Client: The target is the nucleoid-associated protein EspR: MSTTFAARLNRLFDTVYPPGRGPHTSAEVIAALKAEGITMSAPYLSQLRSGNRTNPSGATMAALANFFRIKAAYFTDDEYYEKLDKELQWLCTMRDDGVRRIAQRAHGLPSAAQQKVLDRIDELRRAEGIDA

The starting nanobody, numbered sequentially, is: QVQLVESGGGLVQPRGSLRLSCAASGFTIDGNPISWYRQAPGKEREMVSTIFFLLGLENYSDSVKGRFTISRDNAKNTVYLHMNSLKPEDTAVYYCNAPNVGGGPWGQGTQVTVSS

The predicted pose of the binder on its target:
């Protein structure tokens, strides 16, 4: 069962962005494409991301792939998609130097101590308003 | 059978260089990120570098950035760690790992010793 174009596009937004910041916004993508002479409206990109438009042109796919610096085959070739998605999964795991260091420091703790770390993480997430 | 074999370790003097090899069999490195880790005596295993083949990215820990370079040879199904400007604190057993393949196989490691 193949993933949709919208699912693949949103995966790129969620995972492919520069170190030290968060994901690109749709506005950033539109501005970058405009700087390269490619017009894409905010409503159109919104429709692609929501799945309300499902068959973008090859030119549209190439423009989006070029922004994320990947091959357009990611959108059209299921075997290529699955290979790249494995790299995206590991990229997410390794991206955050702080998160990676926390995981490394937790390695070797007894299970009860690991639970105390998880409890503290949950407290901090609530304090930051990340989990409601 | 999925396997990783490290080689190329040895004894070097400070500021010396080595090239480590990680030869993969039973899977292709294309589309499967490969990481180098190291473990010094009495210390935890720590990440050194990762190569992402399809994304075209290389990642380095701060302790080795600018001194180590990771690369690949897809025809030999092998990943390399080029280590330059070696320091005594680089002394460790070096392992390669393919986290997205099977149970995330590890090699048996190769010893690098930098004399003080």

Consultant: Every structure here, and every gain, loss or lack of change, is computed rather than measured.

Client: What does G31Y/P33I/F52L/P99V do in the first trial?

Consultant: It is predicted to weaken binding. Originally, binder P33 and F52 rest against target E87 and W90, F52 also reaches L91, and P99 meets W90. The variant has no reliable pose. Altering three partners of one tryptophan may be costly, but no substitution is isolated.

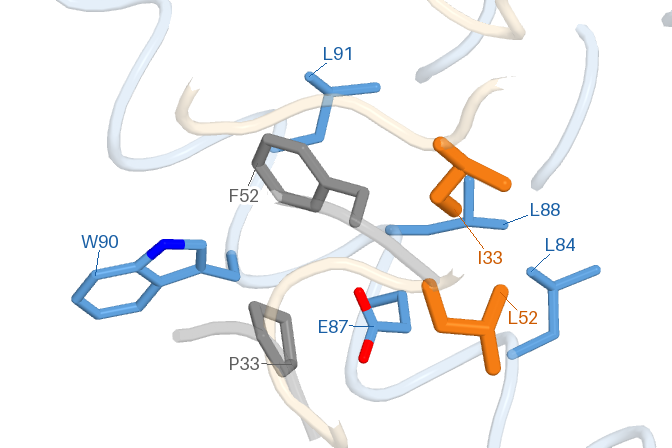
F52L and P33I near target E87, W90 and L91, with old side chains gray, new ones orange and target residues blue. Dashes in these pictures mark polar contacts in a single prediction; a bond that most other predictions lack is treated as absent in the text.

Client: And F52M/L55K/N100V?

Consultant: The modelled interface deteriorates sharply, leaving no trustworthy pose. Binder L55 ordinarily lies against target L84, E87, L88 and L91, and a charged lysine probably suits those leucines poorly. The variant also gives up F52's ring and the N100 side chain, which hydrogen-bonds to target K86's backbone.

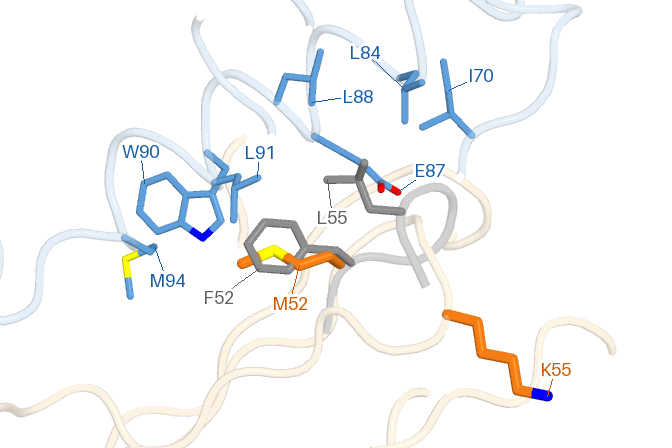
L55K and F52M, laid onto the earlier pose, near target L84, L88, W90 and L91.

Client: What about N59H alone?

Consultant: It outperforms the starting design in silico and becomes the running best. In CDR2, asparagine only grazes target M94, whereas histidine packs against it, although binder P33 loses its contact with target W90. The flat ring plausibly offers methionine a better surface.

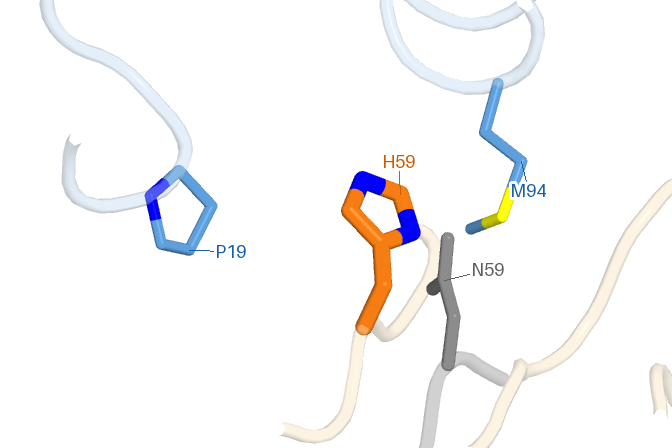
N59H with target P19 and M94.

Client: How does G31S/T50I/F53Y/L55K fare?

Consultant: It underperforms the running best in silico, and its placement is uncertain. Beforehand, binder T50 touches target M94 and F53 makes a backbone hydrogen bond to target E87. Lysine at binder 55 is again a suspect, though it is never tested alone.

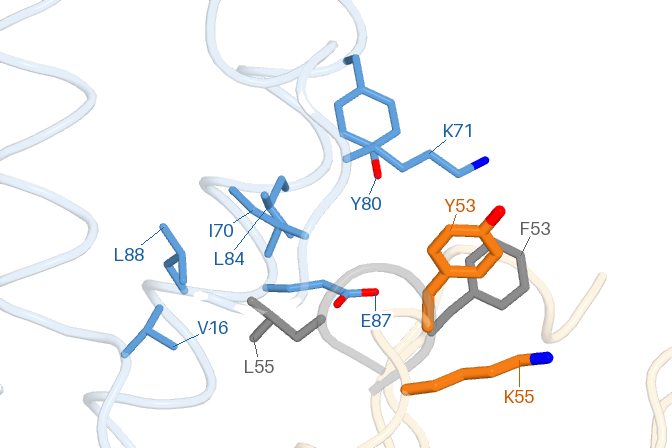
L55K and F53Y, laid onto the earlier pose, near target L84, E87 and L88.

Client: What happens with L55Q/P99Y/N100F?

Consultant: Predicted binding weakens greatly, and no dependable pose emerges. Glutamine puts a polar group where binder L55 meets the target's leucines. In CDR3, large rings replace P99 and N100, beside target W90 and K86. Either polarity or crowding could be responsible.

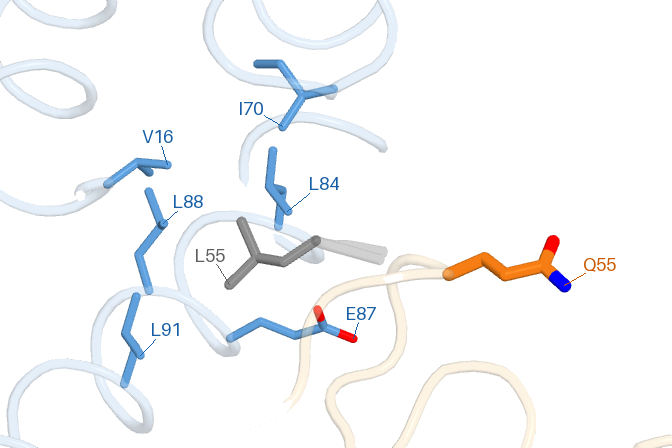
L55Q, laid onto the earlier pose, near target L84, E87, L88 and L91.

Client: And S35R/L54D/H59D?

Consultant: This variant underperforms badly in silico, with no credible pose. Binder L54 normally nestles against target Y80, K83, L84 and E87, with a backbone hydrogen bond to E87. Aspartate would shed nonpolar surface and might repel that glutamate. Binder H59's ring also goes, and a long arginine arrives near target W90.

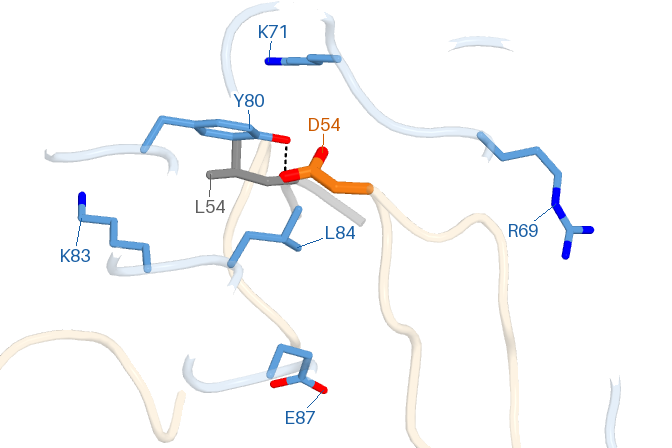
L54D among target Y80, K83, L84 and E87.

Client: What comes of N32Y/E58P/H59N/P99A?

Consultant: The modelled interface deteriorates severely, and the binder cannot be placed reliably. Its N32 and E58 have no stable target contacts to lose, though proline could distort CDR2. The other substitutions remove the side chains that meet target M94 and W90.

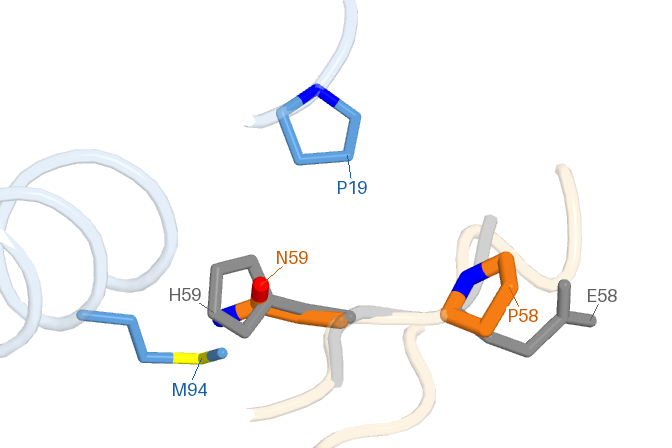
H59N and E58P, laid onto the earlier pose, with target P19 and M94.

Client: How about T50S/F53P/L57K/N100V?

Consultant: It is predicted to strengthen binding, and all four substitutions enter the running best. Binder P53 leans on target E87, replacing F53's backbone hydrogen bond. The smaller S50 only brushes target W90 and M94, K57 grazes target V16 where leucine grazed L91, and V100 makes no steady contact. Binder P33 regains target W90, while F52 loses its contact with M94. Proline may stiffen CDR2, but these contacts do not clearly explain the gain.

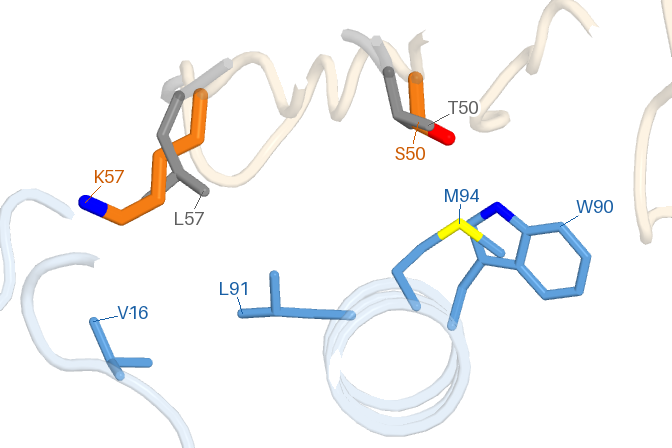
T50S and L57K near target V16, W90, L91 and M94.

Client: What does I34M do by itself?

Consultant: Predicted binding is essentially unchanged, so the running best stays. Neither side chain at this CDR1 position keeps a contact with the target.

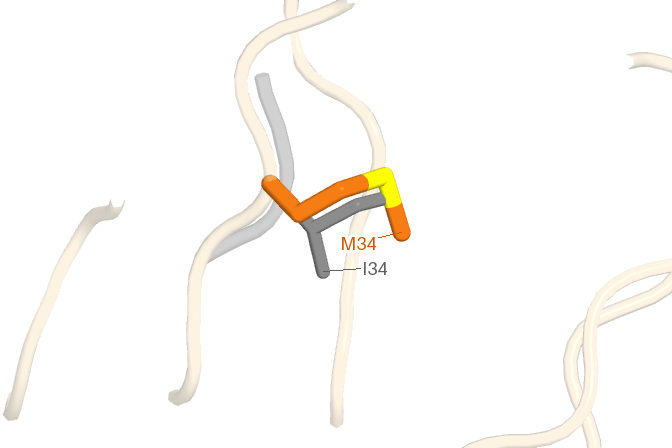
I34M, with the old binder laid onto the new pose and no target residue close enough to draw.

Client: And G31T/I34M/G104N?

Consultant: The modelled interface improves, making this the running best. Binder G31 only skims target E87, whereas threonine supplies a side chain that packs against target K83. Binder F52 also recovers target M94. Since M34 and N104 lack steady target contacts and I34M alone is neutral, T31 is the likeliest contributor, although it is not separated from G104N.

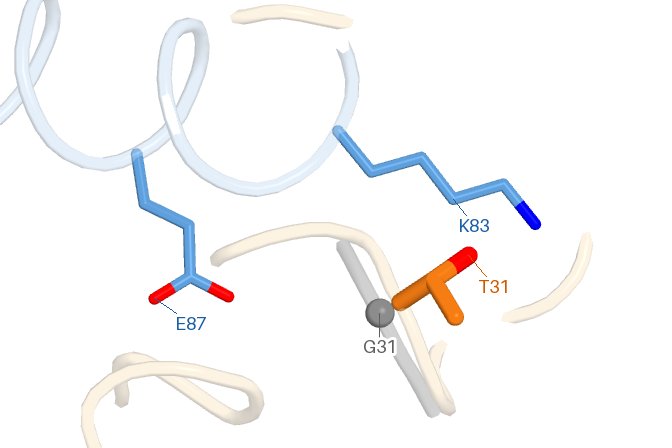
G31T with target K83 and E87.

Client: What follows from T31G/S50T/H59N?

Consultant: These reversions are predicted to weaken binding. Glycine at binder 31 gives up target K83, while T50 and N59 both sit against target M94. Losing K83 is a plausible cause, and asparagine reaching M94 suggests that contact alone does not explain histidine's earlier advantage.

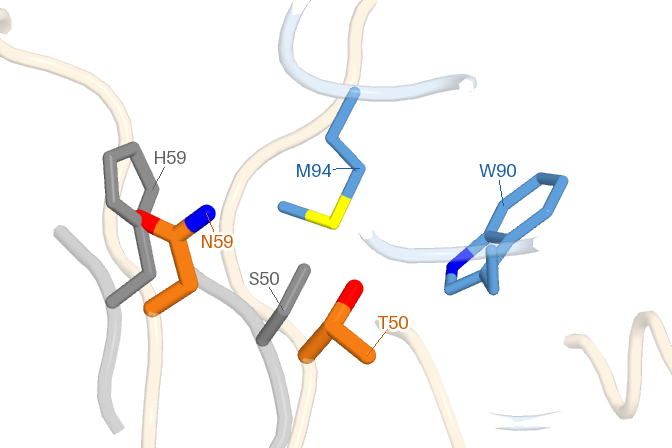
S50T and H59N near target W90 and M94.

Client: What about T31R/S35Y/S50R?

Consultant: The variant falls far behind in silico and has no convincing pose. Binder S35 and S50 are small residues at the edge of target W90, so bulky replacements may not fit. Arginine at binder 31 could also repel target K83.

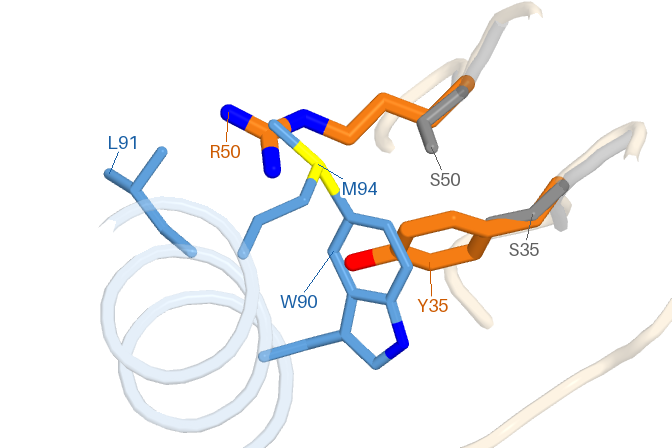
S50R and S35Y, laid onto the earlier pose, near target W90, L91 and M94.

Client: And T31G/S50T/H59N/V100N?

Consultant: The modelled interface deteriorates markedly, more than with the three reversions alone. Those behave as before, and the extra difference is in CDR3. In the running best, binder V100 now packs against target K86 and W90, while asparagine merely grazes K86. Valine's nonpolar branches probably suit the lysine's carbon chain and the tryptophan ring better.

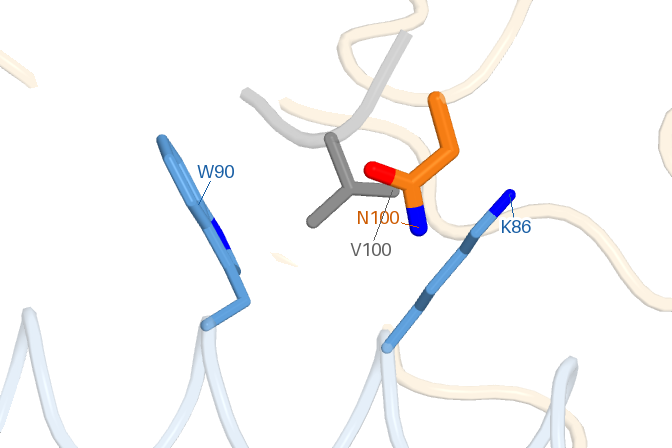
V100N with target K86 and W90.

Client: How does S50T/L55I/V100N/G102R do?

Consultant: It underperforms in silico. Binder I55 keeps leucine's contacts with target L84 and L88 and its backbone hydrogen bond to E87, and adds packing on E87 and L91. Binder T50 presses closer to target W90 and M94, and R102 makes no lasting contact. However, N100 gives up valine's packing and binder T31 loses target K83, which may outweigh the additions.

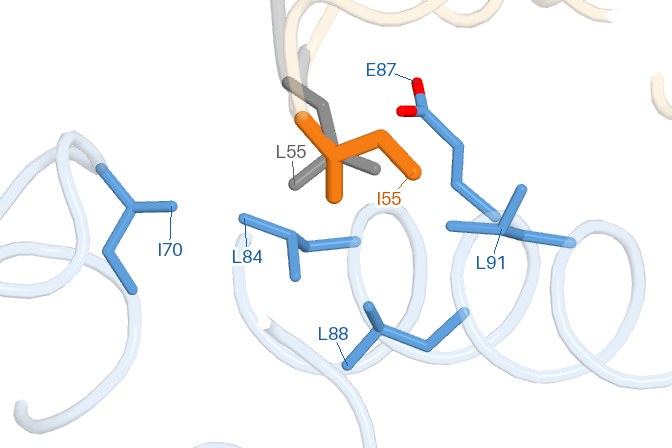
L55I near target L84, E87, L88 and L91.

Client: What does G102K do?

Consultant: It performs about the same in silico and is not kept. Neither glycine nor lysine holds a target contact here, and a new contact between binder framework M47 and target W90 brings no clear benefit.

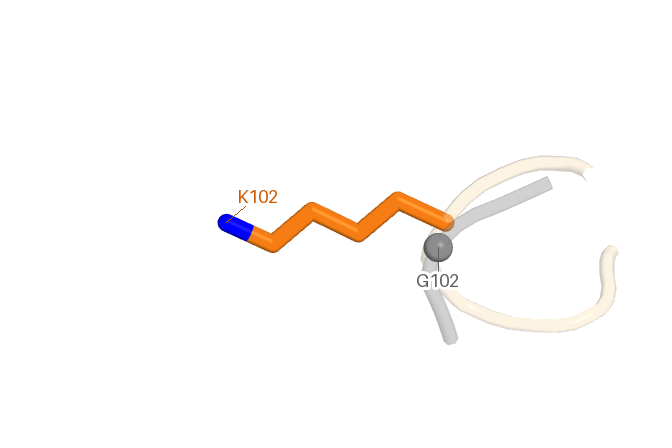
G102K, with no target residue close enough to draw.

Client: Which design is best overall?

Consultant: The one carrying G31T/I34M/T50S/F53P/L57K/N59H/N100V/G104N. It far outperforms the start in silico, though its modelled interface is only moderately certain.

Its sequence is: QVQLVESGGGLVQPRGSLRLSCAASGFTIDTNPMSWYRQAPGKEREMVSSIFPLLGKEHYSDSVKGRFTISRDNAKNTVYLHMNSLKPEDTAVYYCNAPVVGGNPWGQGTQVTVSS

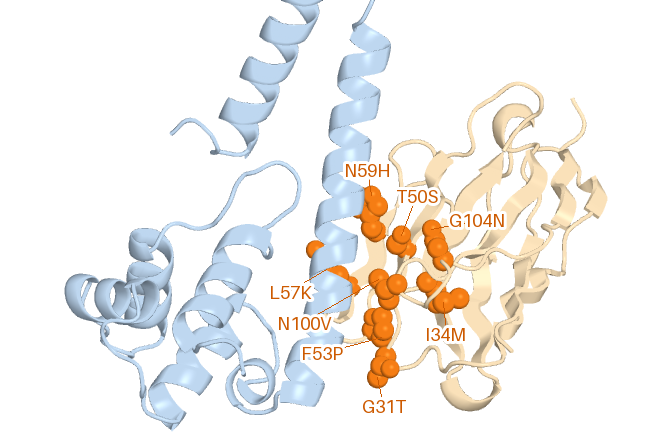
The whole final complex, with the target pale blue, the binder pale orange and side chains differing from the start as orange spheres.

Client: So what does this target want from a binder?

Consultant: The predictions favor largely nonpolar coverage of its helical surface from Y80 to M94. CDR2 carries the core: binder F52 spans target E87, W90, L91 and M94, while L54 and L55 cover target Y80, K83, L84 and L88 and make backbone hydrogen bonds to E87. Around that core, they favor compact side chains: binder T31 against target K83, P33 and P53 against E87, P99 against W90, and V100 against K86 and W90. Target M94 is met by binder M47 and H59, and that histidine is the only gain shown by a lone substitution.

They disfavor charged or polar residues at binder 54 and 55, bulky ones at 35 and 50, replacing F52 or P99, and restoring asparagine at 100. Most of these cautions come from combined substitutions, so each is an inference.